Side-chain substitutions in a minibinder against 4-diphosphocytidyl-2-C-methyl-D-erythritol kinase

The starting design is a 70-residue minibinder that lays two helices against bacterial 4-diphosphocytidyl-2-C-methyl-D-erythritol kinase. All structures and effects on binding described here are computed predictions, not laboratory measurements.

Target sequence: MKTFKINSYAKVNVGLKILNKRSDGYHNISTIFQEIDLHDELTVSKKIRGCQFSSNVNWLHNDQNNLCVIAYNHMKDLYDIKGIDIVLTKNISRGSGLGGGSSNAAAVLKSISKIYDLNVSDENLIEIGSKIGADVPFFIKGSTQIGEGIGEKLIGLKSKIKGWYLIITPDLTIDTEWAYSQFKNILDNATLPTKFSDLFSEKVVDLDTIKFFENDFESVVFPTYPEIGAIKKELFALGAKFASLSGSGSTVFGIFDDNAKVKKAFSHFSPMHKAYIAHSI

Starting design: RKPWAEMTPAEQRARLRRFQRRVEKPRDRVRRALDALQRAGRPEDADNIEHLEWLLGFFERALAKIAAFL

Modelled complex:
């Protein structure tokens, strides 16, 4: 196999709880990751040496923090591989709370294992991914999972959160480090039964129960960026059964149970914001 | 388990009441933890009290939404 094509899917957070700030400076969280069919496209090919990268967006070509290149370097260090060429068609907005970069990294890991016939297990890819970014482990298996720890401790769920997803990404960037810095609690309340794994011990989550929970980042993001909070309110007014910030933003998404309503809502937002209709996968 | 859309309104309410009780457990444990720190009255607990109040609010808002649905 000389060339491998793969889709790199986005995620949303359906509920997100920020727990405690750890001694290493990270925060423990509890969230439900839902993979959606909004995706980037990667083509990965064998090369004699090195990692060549190209994309449809300029900001990735000179980015030393390009997670695709970082993923290659980890695989090169661990396995006797030569080089790769990566062509990325980017559709998921940079830094939008949809996990696009982490998804790209996971796709590169899987592609290298495939094209070099390494047969790396999902468990080993997850371990490698945890060294690249907190969200990379989720994208190895995707679908629907509870994420704990800093996002890397995963519990697969038996069902996906169904519906028509409307993804609205305003043209502004929320600094994730700033958003986390607003949460100062150091008390480890992991012993209280407050995590989604405690509430959903049967590994079944659906919209009719998770919709009562919020994304904690909203409490700091919406006061600072009221235009983002307005999108959530408008999504409910347009008939969303659930609406939330994804990650720390700036993306706000709505989940609809009616195709006509989601299409009307899309038409409302698409003149003003980057918008997509997506489905859970 | 029966899909929500196939449930009668009475079945939906019964499922939500069971879920309400499941959410009340962590709410009550957070409340007890908060009450204990407040009774101790130690100045060094101020940040932890603030966080427990916020965590209590998280569950109370969820419970209020469930109750409005019922």
């Amino acid at each position: 196999m000389k060339t491998f094509k793969i889709n790199s899917y986005a995620k949303v957070n359906v509920g997100l709880k920020i727990l405690n700030k750890r001694s290493d400076g990270y925060h423990n969280i509890s969230t439900i990751f839902q993979e959606i069919d909004l995706h980037d496209e990667l083509t990965v090919s064998k090369k004699i040496r090195g990692c060549q990268f190209s994309s449809n967006v300029n900001w990735l070509h000179n980015d030393q923090n390009n997670l695709c290149v970082i993923a290659y370097n980890h695989m090169k260090d661990l396995y006797d591989i030569k080089g790769i060429d990566i062509v990325l068609t980017k559709n998921i907005s940079r830094g939008s709370g949809l996990g696009g970069g982490s998804s790209n990294a996971a796709a590169v890991l899987k592609s290298i294992s495939k094209i070099y016939d390494l047969n790396v297990s999902d468990e080993n890819l997850i371990e490698i991914g945890s060294k690249i970014g907190a969200d990379v482990p989720f994208f190895i298996k995707g679908s629907t999972q509870i994420g704990e720890g800093i996002g890397e401790k995963l519990i697969g769920l038996k069902s996906k959160i169904k519906g028509w997803y409307l993804i609205i990404t305003p043209d502004l960037t929320i600094d994730t480090e700033w958003a986390y810095s607003q949460f100062k609690n150091i008390l480890d309340n992991a012993t209280l039964p407050t995590k989604f794994s405690d509430l959903f011990s049967e590994k079944v989550v659906d919209l009719d129960t998770i919709k009562f929970f919020e994304n904690d980042f909203e409490s700091v993001v919406f006061p600072t960026y009221p235009e983002i909070g307005a999108i959530k309110k408008e999504l409910f007014a347009l008939g969303a059964k659930f609406a939330s910030l994804s990650g720390s933003g700036s993306t706000v998404f709505g989940i609809f149970d009616d195709n006509a309503k989601v299409k009307k809502a899309f038409s409302h937002f698409s003149p003003m914001h980057k918008a997509y209709i997506a489905h859970s996968i | 388990r029966k899909p929500w859309a196939e449930m009668t309104p009475a079945e939906q309410r019964a499922r939500l009441r069971r879920f309400q009780r499941r959410v009340e457990k962590p709410r009550d444990r957070v409340r007890r933890a908060l009450d204990a720190l407040q009774r101790a009255g130690r100045p060094e607990d101020a940040d932890n009290i603030e966080h427990l109040e916020w965590l209590l609010g998280f569950f109370e808002r969820a419970l209020a939404k469930i109750a409005a649905f019922l």

The binder's Leu16 and Phe19, on the first helix, and Phe58, Ala62 and Ile66, on the second, gather around a hydrophobic patch formed by the target's Phe212 and Phe213. Basic side chains of the binder pair with the target's Glu202, Asp206 and Glu214, while the early part of the second helix meets the target loop around Asn185. Each design below is compared with the reference, the best design so far, which is initially the starting design.

1. Phenylalanine in place of His51, on the second helix, makes the modelled interaction much weaker. The histidine hydrogen-bonds to the target's Asn185, Asn189 and Leu19 backbone, which a phenyl ring cannot do. That loss is a likely cause, although the variant has no reliably predicted position on the target.

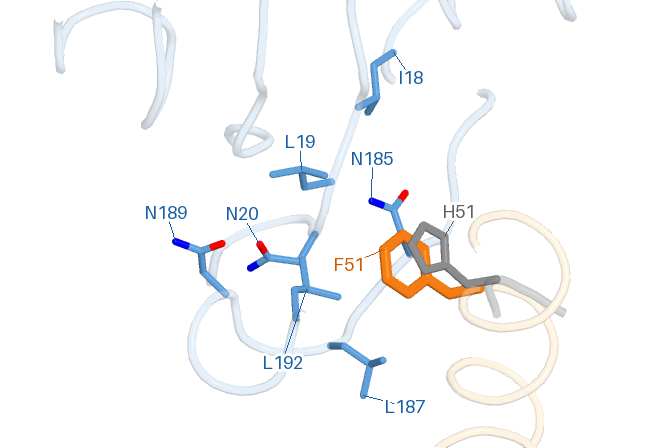
Phenylalanine (orange) in place of the binder's His51 (gray), with target residues in blue, including Leu19, Asn185 and Asn189. Only one of the repeated predictions is pictured each time, with dashes for its possible hydrogen bonds; a bond that most other predictions lack is treated as absent in the text.

2. With glutamate in place of Phe69, near the end of the second helix, the modelled interaction gets stronger. The phenylalanine rests against the target's Lys211 and Phe212. Glutamate keeps the contact with Phe212 and forms a salt bridge with Lys211, probably a better match for this charged neighbour. This design becomes the reference.

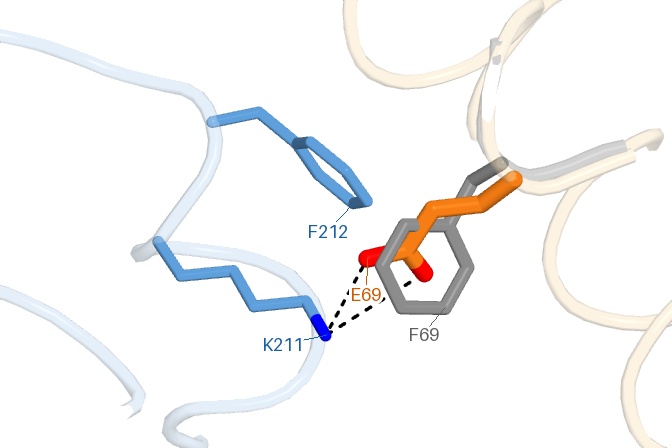
Glutamate in place of the binder's Phe69, beside the target's Lys211 and Phe212.

3. Phenylalanine in place of His51, now with Glu69 present, leaves the modelled interaction far weaker. The ring lies against the target's Asn185 and Leu187, but the histidine's hydrogen bonds to Asn185 and the Leu19 backbone are gone. Packing alone apparently cannot replace them.

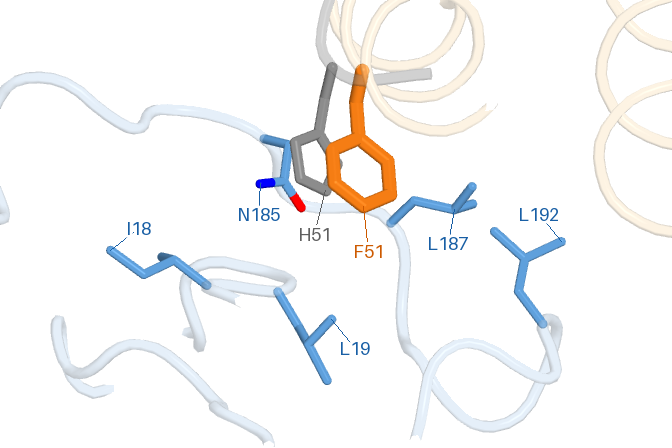
Phenylalanine in place of the binder's His51, near the target's Leu19, Asn185 and Leu187.

4. Phenylalanine in place of Val30, on the first helix, greatly weakens the modelled interaction. Valine only grazes the target's Leu192 and Thr194, whereas the larger ring presses on Leu192 and Pro193. The binder's His51 also loses its hydrogen bond to the target's Leu19 backbone, suggesting that the added bulk disturbs the fit nearby.

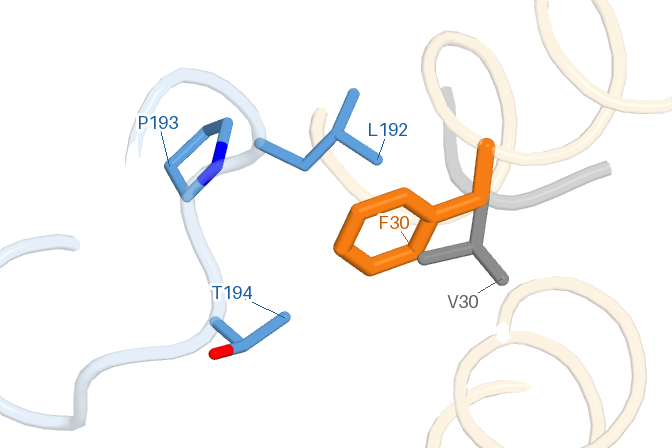
Phenylalanine in place of the binder's Val30, with the target's Leu192, Pro193 and Thr194.

5. With valine in place of Arg61, on the second helix, the modelled interaction becomes much weaker. Arginine forms a salt bridge with the target's Glu214, which the short, uncharged valine cannot supply. This may explain the decline, but the predicted complex is too uncertain to show new contacts.

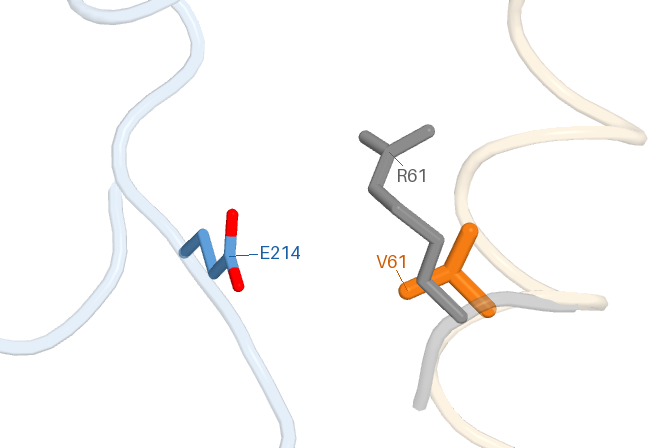
Valine in place of the binder's Arg61, with the target's Glu214.

6. Tyrosine in place of Glu69 gives a weaker modelled interaction. Like the original phenylalanine, it leans on the target's Lys211 and Phe212 without a salt bridge. The binder's Pro26 gains contact with the target's Leu199, yet both aromatic residues fall short of glutamate, which points to the value of the charge pair.

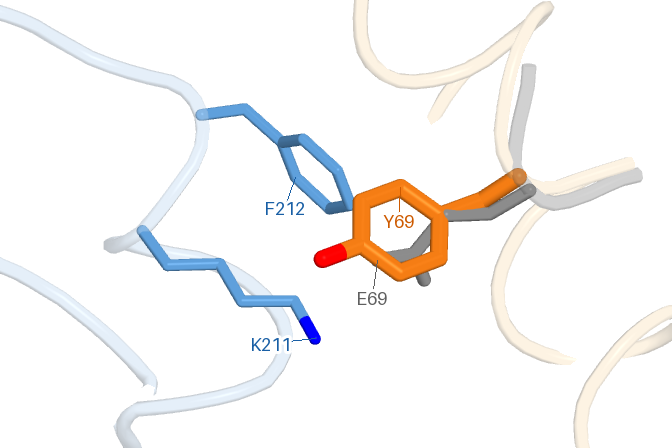
Tyrosine in place of the binder's Glu69, beside the target's Lys211 and Phe212.

7. Arginine in place of Trp4, in the binder's opening loop, weakens the modelled interaction. Tryptophan sits against the target's Asp208, and arginine keeps that contact while adding a salt bridge to it. The contacts do not explain the result, which shows that a new charge pair need not be a net gain.

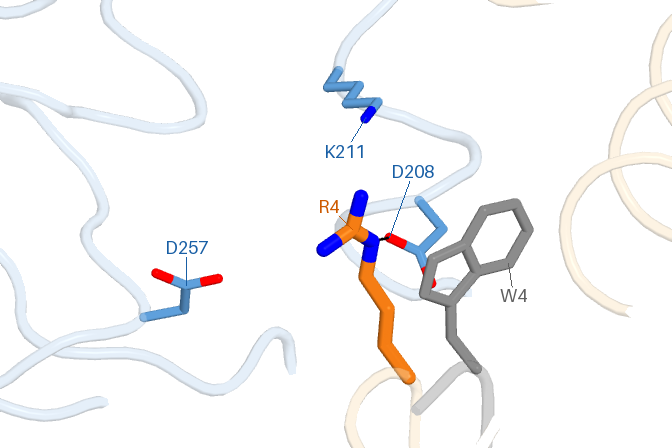
Arginine in place of the binder's Trp4, near the target's Asp208, Lys211 and Asp257.

8. Glutamate in place of Arg15, on the first helix, makes the modelled interaction far weaker. The arginine pairs with the target's Asp206, so reversing its charge probably turns attraction into repulsion. No dependable binding arrangement emerges for this variant.

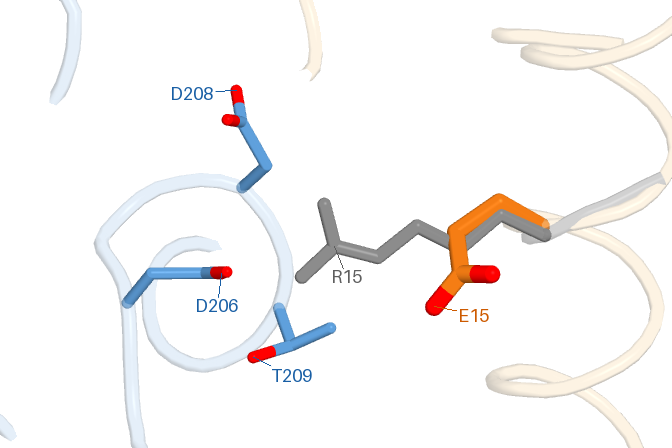
Glutamate in place of the binder's Arg15, overlaid on the earlier design's pose, with the target's Asp206, Asp208 and Thr209.

9. With glutamine in place of Leu55, on the second helix, the modelled interaction grows stronger. Leucine touches the target's Thr194, while glutamine touches Pro193. Elsewhere, the binder's Arg29 stops packing against that proline, and its His51 loses a hydrogen bond to the target's Asn185. A polar side chain may suit this loop surface, but the contacts give no clear explanation. This design, carrying Gln55 and Glu69, becomes the reference.

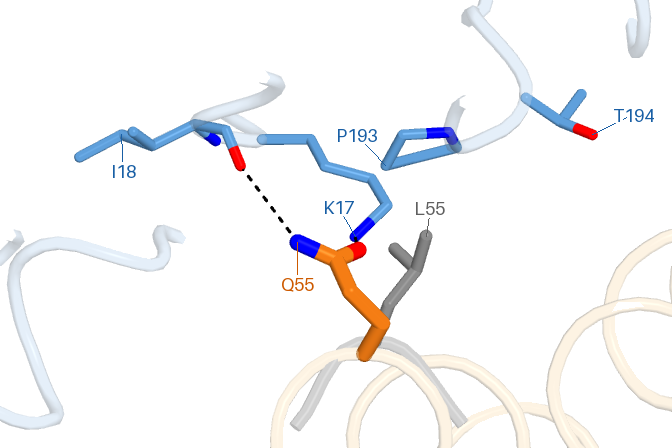
Glutamine in place of the binder's Leu55, with the target's Lys17, Ile18, Pro193 and Thr194.

10. Valine in place of Ala62, on the second helix, sharply weakens the modelled interaction. Both residues contact the target's Phe212 and Phe213, so the branched valine probably crowds a space suited to a methyl group. A new salt bridge between the binder's Glu50 and the target's Lys184 does not compensate.

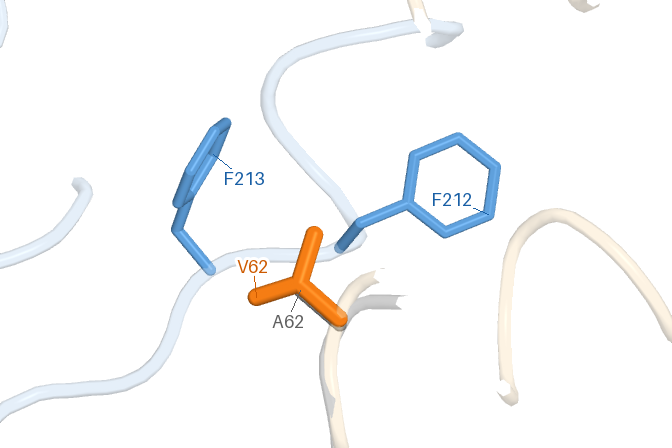
Valine in place of the binder's Ala62, beside the target's Phe212 and Phe213.

11. Glutamate in place of Arg22, on the first helix, leaves the modelled interaction about the same. Arginine hydrogen-bonds to the backbone of the target's Leu199, a residue that glutamate only brushes. The bond seems to contribute little, and the reference keeps Arg22.

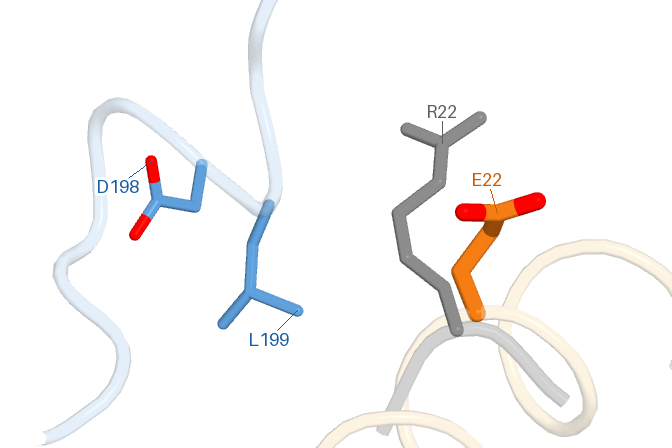
Glutamate in place of the binder's Arg22, near the target's Asp198 and Leu199.

12. With proline in place of Arg29, also on the first helix, the modelled interaction is essentially unchanged. In the reference, arginine hydrogen-bonds to the target's Thr194, while proline makes no lasting contact. The bond appears dispensable, and even a residue that often disrupts helices is tolerated. The substitution is not carried forward.

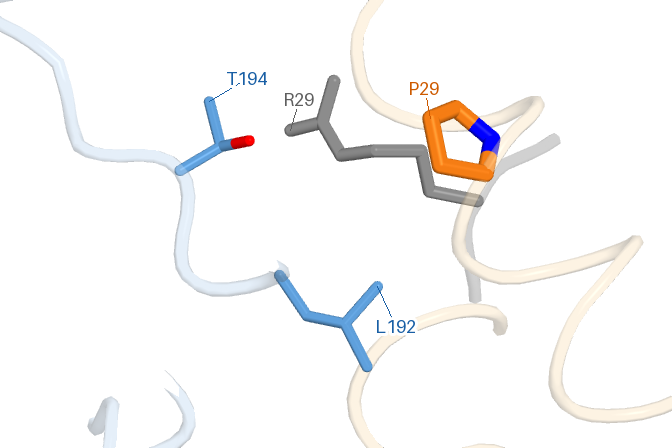
Proline in place of the binder's Arg29, with the target's Leu192 and Thr194.

13. Alanine in place of Arg61 yields a much weaker modelled interaction. The salt bridge to the target's Glu214 disappears and alanine finds no consistent partner, although the binder's Glu50 now pairs with the target's Lys184. Alanine suits helices better than valine does, so the missing bridge is the likelier common cause in this design and design 5.

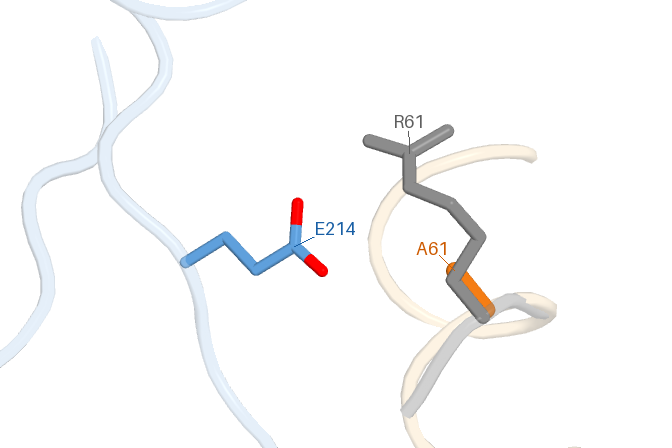
Alanine in place of the binder's Arg61, with the target's Glu214.

14. With isoleucine in place of Ala62, the modelled interaction gets far weaker. Alanine nestles against the target's Phe212 and Phe213, but the variant cannot be placed with confidence. Together with the valine result, this suggests too little room for a branched side chain.

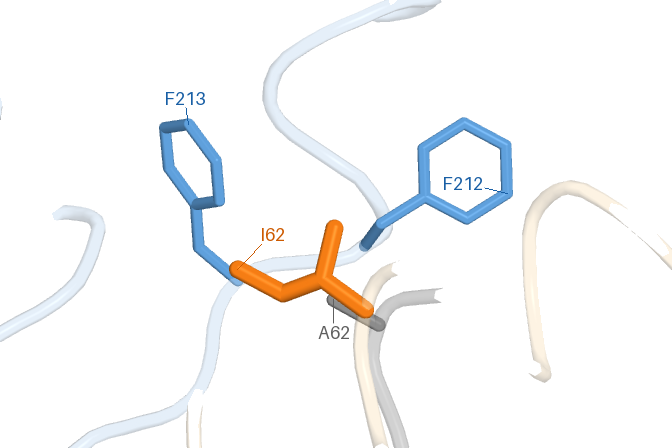
Isoleucine in place of the binder's Ala62, with the target's Phe212 and Phe213.

15. Arginine in place of Trp54, on the second helix, strengthens the modelled interaction. Tryptophan contacts the target's Phe183 and Asp216, while arginine retains only Phe183 and forms no salt bridge. Elsewhere, the binder's Arg29 replaces its Gln55 against the target's Pro193, its Asn48 hydrogen-bonds to the target's Ile186 backbone, and its Phe58 reaches the target's Glu214. The gain may come from this wider adjustment. This design becomes the reference.

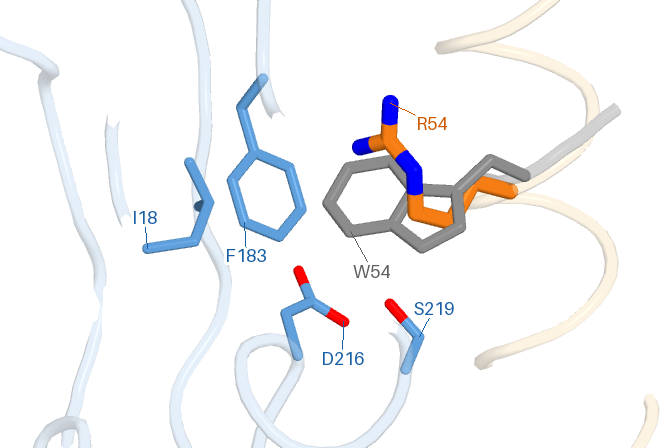
Arginine in place of the binder's Trp54, near the target's Ile18, Phe183, Asp216 and Ser219.

Design 15 is the best overall, combining Arg54, Gln55 and Glu69. Its modelled interaction is far stronger than that of the starting design, and its interface is predicted with confidence.

Final design: RKPWAEMTPAEQRARLRRFQRRVEKPRDRVRRALDALQRAGRPEDADNIEHLERQLGFFERALAKIAAEL

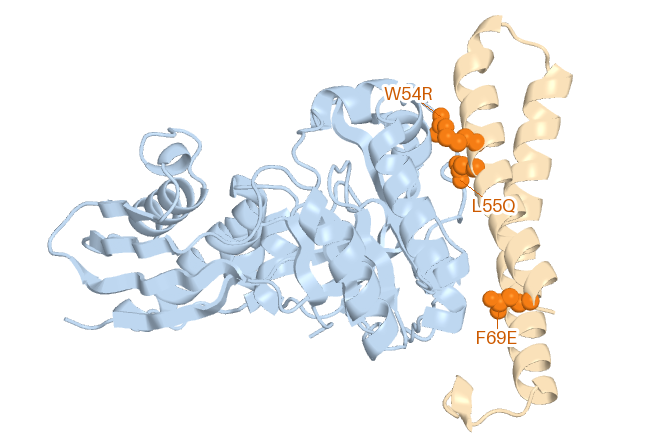
The whole final complex, with the target in pale blue, the binder in pale orange and the side chains that differ from the start as orange spheres.

The predictions favor a binder that covers the target's Phe212 and Phe213 with hydrophobic side chains and places complementary charges around them. The binder's Leu16, Phe19, Phe58 and Ile66 supply much of that cover, although they are not varied here, and position 62 does best with a small alanine. The favored charge pairs join the binder's Arg15, Arg61 and Glu69 to the target's Asp206, Glu214 and Lys211, respectively. Binder position 51 prefers a hydrogen-bonding histidine to phenylalanine. Positions 54 and 55 do better with arginine and glutamine than with the original hydrophobic residues, and in the final complex the glutamine hydrogen-bonds to the target's Lys17.

Binder positions 22 and 29 tolerate the substitutions tried. The predictions argue against removing the charge at 61, reversing it at 15, adding bulk at 30 or 62, placing an aromatic ring at 69, or exchanging Trp4 for arginine.